# Design review: an antibody Fv against Cas2

The target is CRISPR-associated protein Cas2 from Bacillus: MSNVKIITYVLSKPERDHEDLIKAIKNYETWEKITEFTWIVATTNSCINIMNILKKHLHSNDRMFVAELTGISAWKNILCKT

Starting heavy chain (HC) and light chain (LC), each numbered sequentially: VH: QVQLVQSGAEVKKPGASVKVSCKASGYKDKDHRYHWVRQAPGQGLEWMGRIIPEYGLTKYAPRLQDRVTMTRDTSTSTVYMELSSLRSEDTAVYYCARLKESTWQYWGQGTTVTVSS VL: DVVMTQSPLSLPVTLGQPASISCKSSQSLVGFLSLWFLNWFQQRPGQSPRRLIYEVSNRDSGVPDRFSGSGSGTDFTLKISRVEAEDVGVYYCMQGFYPPHTFGQGTRLEIK

Structure prediction before any mutation:
Amino acid sequence: MSNVKIITYVLSKPERDHEDLIKAIKNYETWEKITEFTWIVATTNSCINIMNILKKHLHSNDRMFVAELTGISAWKNILCKT
Amino acid sequence: QVQLVQSGAEVKKPGASVKVSCKASGYKDKDHRYHWVRQAPGQGLEWMGRIIPEYGLTKYAPRLQDRVTMTRDTSTSTVYMELSSLRSEDTAVYYCARLKESTWQYWGQGTTVTVSS
Amino acid sequence: DVVMTQSPLSLPVTLGQPASISCKSSQSLVGFLSLWFLNWFQQRPGQSPRRLIYEVSNRDSGVPDRFSGSGSGTDFTLKISRVEAEDVGVYYCMQGFYPPHTFGQGTRLEIK
């Protein structure tokens, strides 16, 4: 069971201010930005608990996905490594 | 080049509070994470907590969470650590450290806090 | 809390000889971006800690190439290929992902 979760989203109106969502993600104990709309966080919170917290900062047509990670990964040009 | 300059040494009595400052030279610092670490005489390093100056977001070590407060002043690029209800075992050198890419690249020079009767 | 266990705690070395320091974590540090979490710091007598190695094996700017880091999962190693007099000090491993962030106990390196 992994304490590392991936959070990815699509904003229906990306030009809107989404600062409250970003602040909520950064309020986790440890986080890193992977792509513009994809983050990882370290937390004991469940995926459902994370969704319940973050959805308060989403609009009705926004999309969000939260999953636990096993730790096996590959990447190219991710933001936290530049 | 980033440099972290901390406030000077403090001598305090038990029960008092101390506030240590850490100023980043010449830079606005909204986007970085600052950690505070202390080292008692002859002992190892203990993480105290961190602040994200951009939002004022803090996390503290559970052992210290009821006595430590971390704050910032954006206009001076300065972060602060305040430890209250001081005890003799709080005698230590207190360091601020700044993350670049979660790796703790820059350390302040340290601030000695001595707690004695 | 993730416990970081270093060995040895005291390391007397003859000048010019190699040195090796082990660090073991109580939890795997392999995460989504698998090498982020293990760092090594050097603290020379009377000085602040200085970052030596980040992300297991990357030397910081200005660190001589005689220092190298390796490892994965729970087992990590710092090596000095030829110890010099300036290398005297205490070496700490640190995990930087899971709060509270934790350090090993330190390994005091001394010249015999």
């Amino acid at each position: 069971m992994s304490n590392v979760k991936i959070i990815t989203y699509v904003l229906s109106k990306p030009e809107r201010d989404h600062e409250d969502l970003i602040k909520a993600i950064k309020n986790y104990e440890t986080w890193e930005k992977i792509t513009e709309f994809t983050w990882i966080v370290a937390t004991t919170n469940s995926c459902i608990n994370i969704m319940n917290i973050l959805k308060k900062h989403l609009h009705s047509n926004d999309r969000m996905f939260v999953a636990e990670l096993t730790g096996i990964s590959a990447w190219k040009n991710i933001l936290c490594k530049t | 080049q980033v440099q972290l300059v901390q406030s000077g040494a403090e001598v305090k009595k038990p029960g008092a509070s101390v506030k240590v400052s850490c100023k980043a030279s010449g830079y606005k610092d909204k986007d970085h994470r600052y950690h505070w670490v202390r080292q008692a005489p002859g002992q190892g390093l203990e993480w105290m907590g961190r602040i994200i100056p951009e939002y004022g977001l803090t996390k503290y070590a559970p052992r210290l969470q009821d006595r430590v407060t971390m704050t910032r002043d954006t206009s001076t690029s300065t972060v602060y650590m305040e430890l209250s209800s001081l005890r003799s075992e709080d005698t230590a050198v207190y360091y601020c450290a700044r993350l670049k890419e979660s790796t703790w690249q820059y350390w302040g020079q340290g601030t000695t806090v001595t707690v004695s009767s | 809390d993730v416990v970081m266990t270093q060995s040895p705690l005291s390391l007397p070395v003859t000048l010019g000889q190699p040195a090796s320091i082990s660090c073991k974590s109580s939890q795997s540090l392999v995460g989504f971006l698998s090498l982020w979490f293990l760092n090594w710091f050097q603290q020379r007598p009377g000085q602040s800690p200085r970052r030596l190695i980040y992300e297991v094996s990357n030397r910081d700017s200005g660190v001589p190439d005689r220092f190298s880091g390796s490892g994965s999962g729970t087992d990590f190693t710092l090596k000095i290929s030829r110890v010099e007099a300036e290398d005297v000090g205490v070496y700490y491993c640190m995990q930087g992902f899971y709060p509270p962030h934790t350090f090993g106990q330190g390994t005091r390196l001394e010249i015999k």

All structures and binding outcomes here are computed, not measured.

## Step 1: HC R33D + HC L57Y + LC E55D

HC R33 lies against target W31, hydrogen-bonds to its backbone and pairs with target E32. HC L57 rests on target K23, K26 and N27, and LC E55 pairs with target K81.

The changes are predicted to destabilize the complex greatly, so the starting design remains the running best. No reliable pose emerges. Placing an aspartate near target E32 may cause repulsion, but its effect cannot be separated from the others.

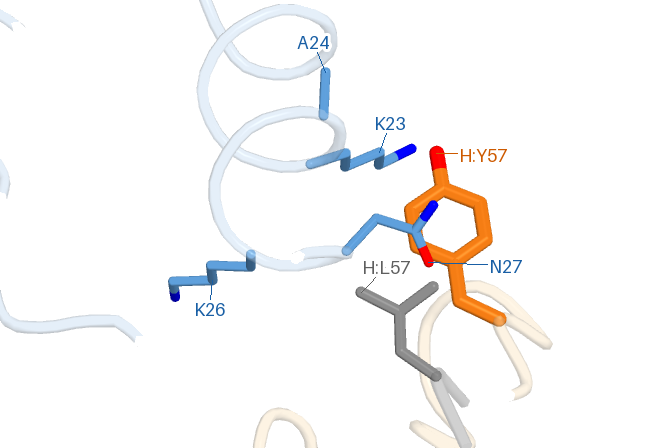
HC L57Y near target K23, K26 and N27, with the old side chain gray, the new one orange and target residues blue. Only one of the repeated predictions is pictured each time, with dashes for its possible hydrogen bonds; a bond that most other predictions lack is treated as absent in the text.

## Step 2: LC G31F + LC P99A + LC H101R

LC G31 and H101 only graze target G71 and T30, respectively, while LC P99 sits against target E29.

This set is predicted to stabilize the complex and becomes the running best. LC F31 reaches target V4, and LC A99 keeps the proline's contact. LC R101 forms a salt bridge with target E29 and hydrogen-bonds to its backbone and to target T30. HC I52 also gains contact with target K26. Both the charge pair and the added nonpolar surface plausibly help.

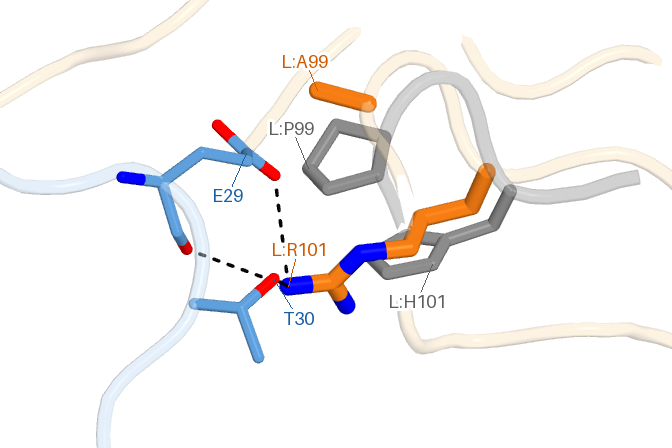
LC P99A + LC H101R beside target E29 and T30.

## Step 3: HC I52D + LC L33R + LC W36Q

HC I52 contacts target K26 and W31, LC L33 covers target W75 and I78, and framework residue LC W36 meets target E32 and I40.

A large destabilization is predicted, and the changes are dropped. The binder cannot be placed with confidence. Making three hydrophobic contact residues polar at once may remove too much packing, though no single change can be blamed.

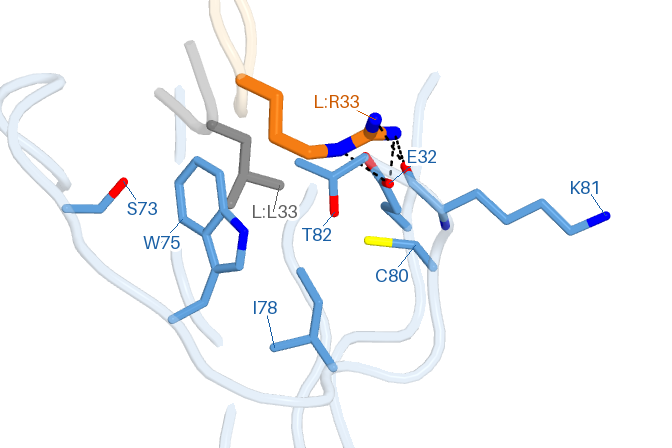
LC L33R among target E32, W75 and I78.

## Step 4: HC L57Q + LC F32I + LC S34V

HC L57 lies along the target helix at K23, K26 and N27. In CDR-L1, LC F32 covers target I40, L69, G71 and S73, and LC S34 brushes target W75.

The running best stands, as this step is predicted to destabilize the complex severely. Without a dependable structure, lost packing from the leucine or the aromatic ring is only a possible cause.

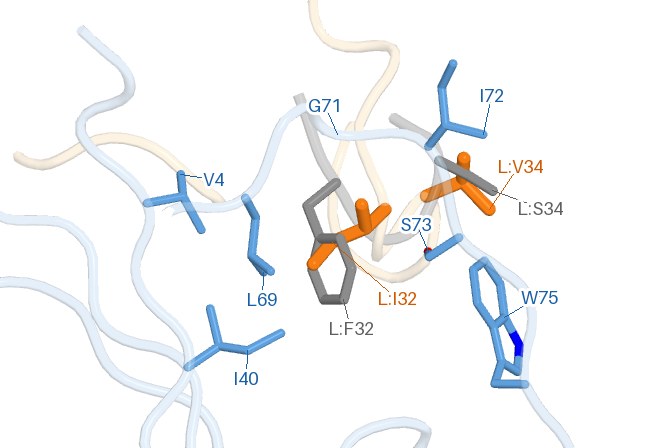
LC F32I + LC S34V near target I40, L69, S73 and W75.

## Step 5: LC L33R + LC F97L + LC Y98V

LC L33 rests on target W75 and I78. In CDR-L3, LC F97 touches target V4 and A42 and bonds through its backbone to target T30, while LC Y98 hardly reaches target N3.

Together the changes are predicted to stabilize the complex, and they carry forward. LC R33 pairs with target E32 while still lying on W75. LC L97 keeps the backbone bond, and LC V98 fits against target A42, T43 and T44.

The pose shifts too: HC R33 leaves target W31 and E32 for the backbone of target K26, Y28 and E29. The smaller CDR-L3 side chains may permit this seating. LC L33R also appears in step 3, so its company evidently matters.

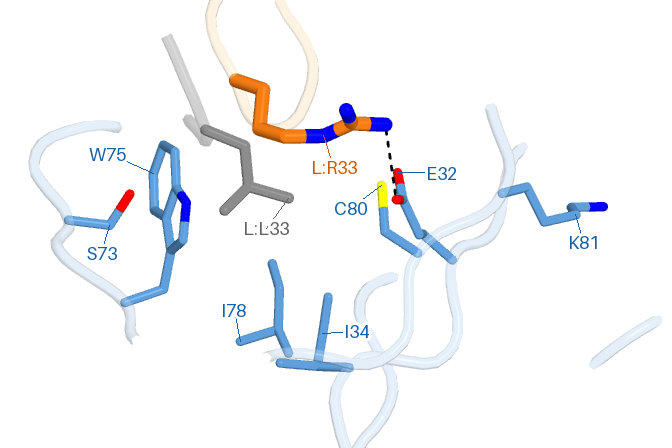
LC L33R with target E32, I34, W75 and I78.

## Step 6: LC V30L + LC L35K

LC V30 skims target V4, and LC L35 has no lasting target contact.

The pair is predicted to stabilize the complex and joins the running best. LC L30 remains a marginal contact, but LC K35 forms a salt bridge with target E32, the likelier source of the gain. LC R101 also takes over from LC A99 in packing against target E29.

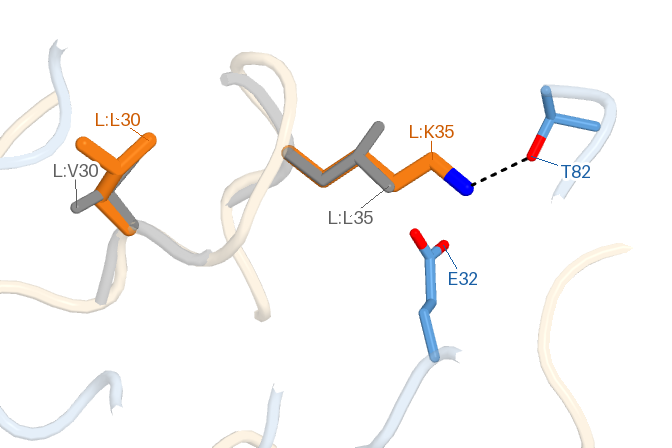
LC V30L + LC L35K, with target E32 and T82.

## Step 7: HC R33H + LC R33Q + LC L97K + LC V98H

HC R33 bonds to the target backbone and pairs with target E29. LC R33 engages target E32, W75 and T82. LC L97 contacts target T30 and A42, and LC V98 touches target N3 and A42 through T44.

The prediction is a sharply destabilized complex, and nothing is kept. No trustworthy pose is available. Removing arginines from both glutamates while putting polar residues at packing positions probably costs too much.

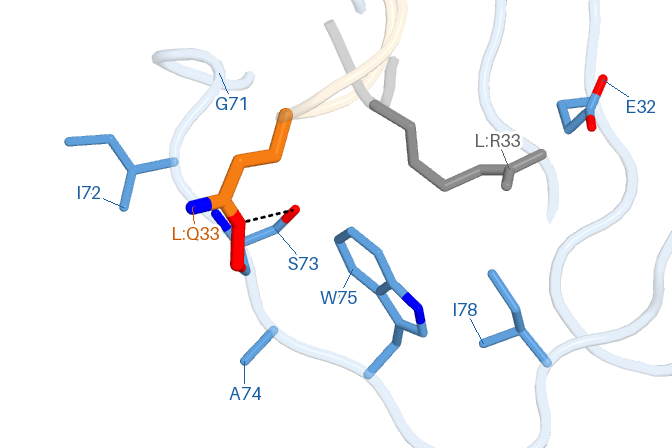
LC R33Q near target E32, W75 and I78.

## Step 8: HC E54D + LC F37G + LC G96T

HC E54 has no stable partner at this stage. Framework residue LC F37 leans on target T30, to which the LC G96 backbone hydrogen-bonds.

This combination is predicted to stabilize the complex, making it the running best. LC T96 keeps the backbone bond, while HC D54 and LC G37 make no persistent contact. The contacts do not explain the gain.

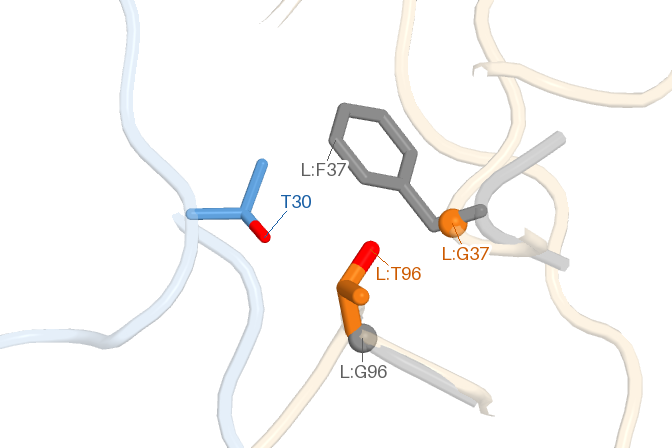
LC F37G + LC G96T around target T30.

## Step 9: HC R33H + HC H35R + LC R33I

HC R33 holds target E29 and the nearby backbone, whereas HC H35 only grazes that glutamate. LC R33 pairs with target E32, lies on W75 and C80, and bonds to the K81 backbone.

These changes are predicted to destabilize the complex and are set aside. HC R35 pairs with target E29, but HC H33 disengages. LC I33 touches target W75 and T82 with no salt bridge, and LC F32 loses target W75. The new charge pair apparently cannot replace what the two original arginines supply.

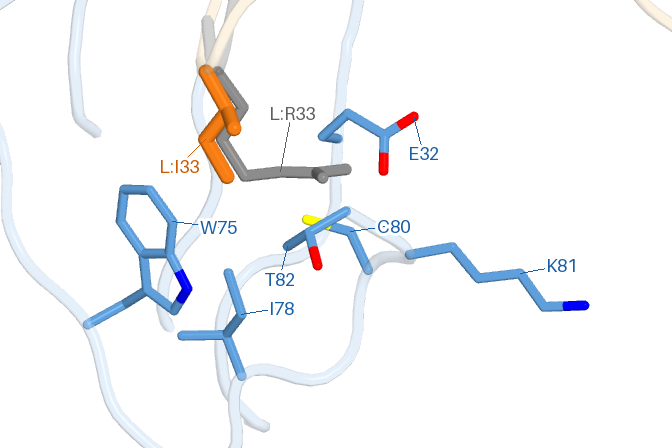
LC R33I beside target E32, W75 and T82.

## Step 10: HC R50N + LC R33W + LC T96N

HC R50 hydrogen-bonds to target N27 and pairs with target E29. LC R33 spans target E32, W75, C80 and K81, and the LC T96 backbone bonds to target T30.

Strong destabilization is predicted, leaving the running best unchanged. LC W33 spreads over target I34, W75, I78, C80 and T82, and LC N96 keeps the backbone bond. However, HC N50 scarcely reaches target E29, and HC R33 loses part of its hold there. Broader packing seems a poor trade for the salt bridges.

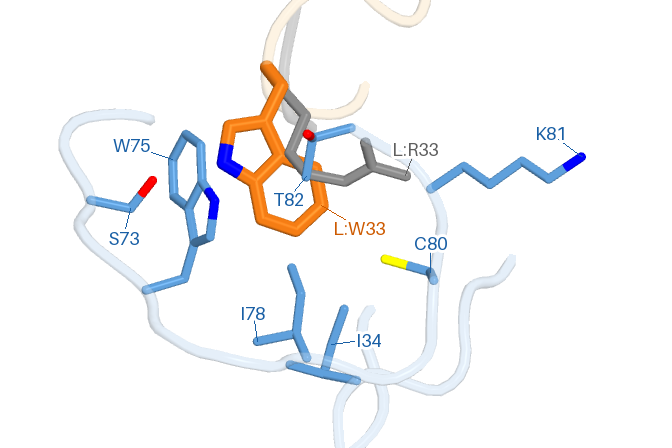
LC R33W among target I34, W75, I78, C80 and T82.

## Step 11: HC R50N + LC R33V + LC T96D

The same positions change: HC R50 at target N27 and E29, LC R33 at target E32 and W75, and LC T96 at target T30.

This version is also predicted to destabilize the complex greatly and is discarded. LC V33 retains only target W75, LC D96 keeps the backbone bond, and contacts with target E29 thin out again. The loss of both arginines, shared with step 10, is the likely cause.

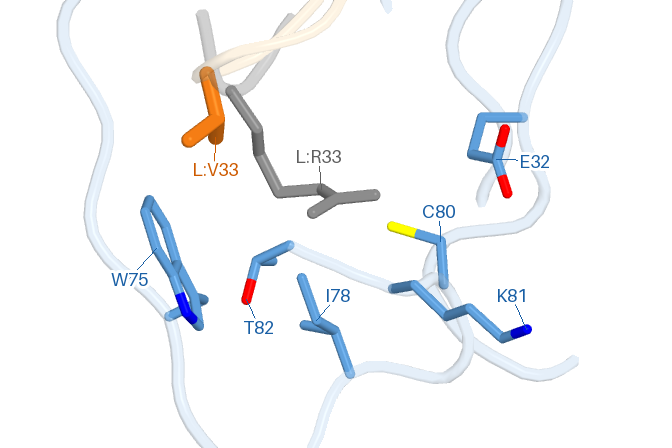
LC R33V near target E32, W75 and C80.

## Step 12: HC R33W + HC T103K + LC R101Y

HC R33 and LC R101 both form salt bridges with target E29, and the former also bonds to the target backbone. HC T103, in CDR-H3, has no regular contact.

The complex is predicted to be far less stable, so the running best is retained. HC W33 and LC Y101 both lie against target E29, the tyrosine adding a hydrogen bond, while HC K103 stays unengaged. This suggests that the glutamate needs positive charge as well as contact.

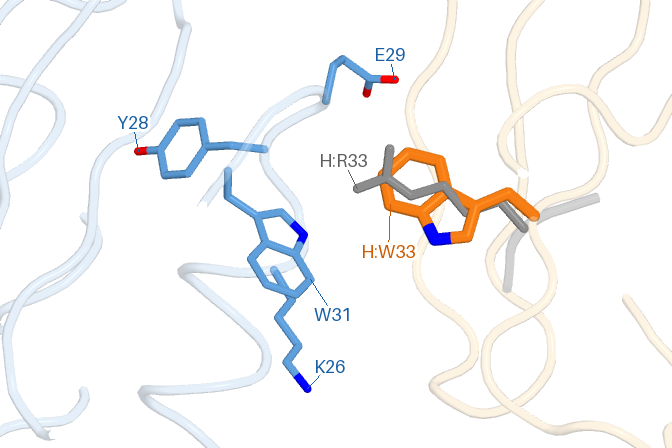
HC R33W with target K26, Y28, E29 and W31.

## Step 13: HC R50K + LC F32Y + LC K35S + LC L97N

HC R50 engages target N27 and E29, and LC F32 covers target I34, I40 and W75. LC K35 pairs with target E32, and LC L97 sits on target T30 and A42.

The set is predicted to destabilize the complex heavily and is not adopted. The pose is too uncertain to read. A lost charge and extra polarity at two packing positions are plausible causes.

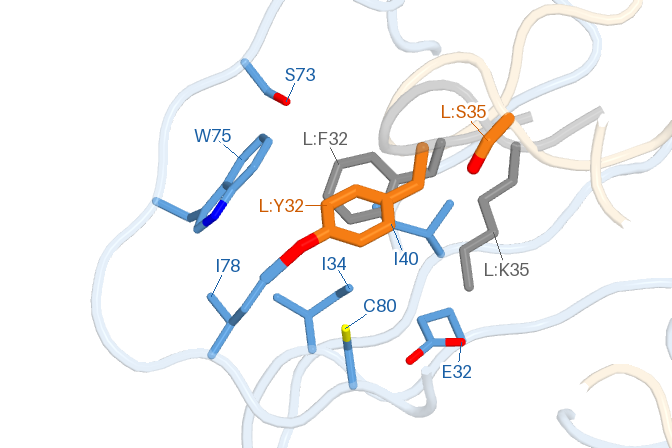
LC F32Y + LC K35S near target E32, I34, I40 and W75.

## Step 14: HC Y55K + LC Q27H + LC T96L

HC Y55 rests on target K23, LC Q27 hydrogen-bonds to target N3, and the LC T96 backbone bonds to target T30.

Predicted to destabilize the complex, these changes are left behind. HC K55 keeps target K23 and gains a salt bridge with target D20. LC H27 loses the hydrogen bond, while LC L96 preserves its own. The lost bond, or a lysine placed beside the target's lysines, may outweigh the new pairing.

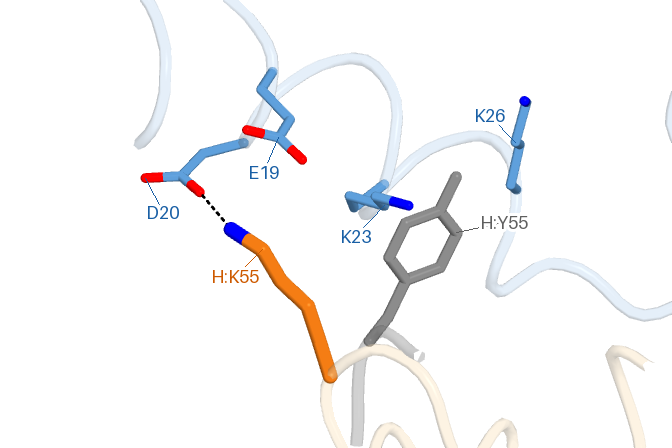
HC Y55K beside target E19, D20, K23 and K26.

## Step 15: HC H32D + HC W104R + LC S34G + LC W36Q

None of these four residues touches the target consistently in the running best.

The changes are predicted to stabilize the complex and are kept. The new residues make no lasting contact either, and LC V98 loses target N3, so the contacts leave the gain unexplained. Unlike in step 3, LC W36Q here removes a tryptophan that no longer lies against the target.

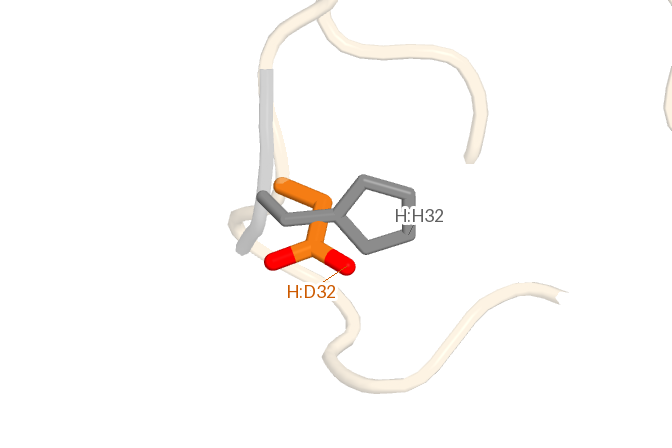
HC H32D, with no target residue near enough to draw.

## The resulting design

The overall best comes from step 15 and is predicted to form a far more stable complex than the starting design: VH: QVQLVQSGAEVKKPGASVKVSCKASGYKDKDDRYHWVRQAPGQGLEWMGRIIPDYGLTKYAPRLQDRVTMTRDTSTSTVYMELSSLRSEDTAVYYCARLKESTRQYWGQGTTVTVSS VL: DVVMTQSPLSLPVTLGQPASISCKSSQSLLFFRGKQGLNWFQQRPGQSPRRLIYEVSNRDSGVPDRFSGSGSGTDFTLKISRVEAEDVGVYYCMQTLVAPRTFGQGTRLEIK

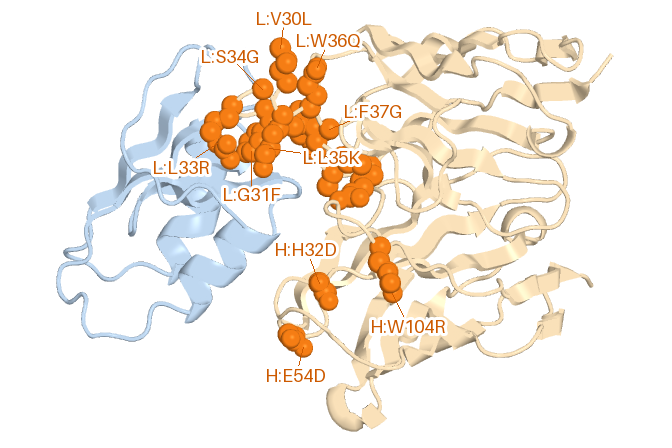
The whole final complex, with the target pale blue, the binder pale orange and side chains that differ from the start as orange spheres.

## What this target wants

The predictions favor positive charge around two target glutamates: HC R33, HC R50 and LC R101 at E29, and LC R33 and LC K35 at E32. Arginine probably suits these sites because it combines charge, hydrogen bonding and packing. Since changes always come in groups, individual roles remain inferences.

Nonpolar packing is favored alongside these charges. LC F31 lies across the target strands around V4, W31 and I40, and LC F32 covers target I34, I40, W75 and I78. Compact aliphatic residues at LC 97 and 98 fit near target A42, while the backbone at LC 96 and 97 bonds to target T30. HC Y55 and L57 cover the target helix from K23 to N27, where HC D31 pairs with target K26.

The predictions argue against trading the glutamate-facing charges for neutral residues, even large aromatics that add contact, and against making several engaged hydrophobic residues polar at once.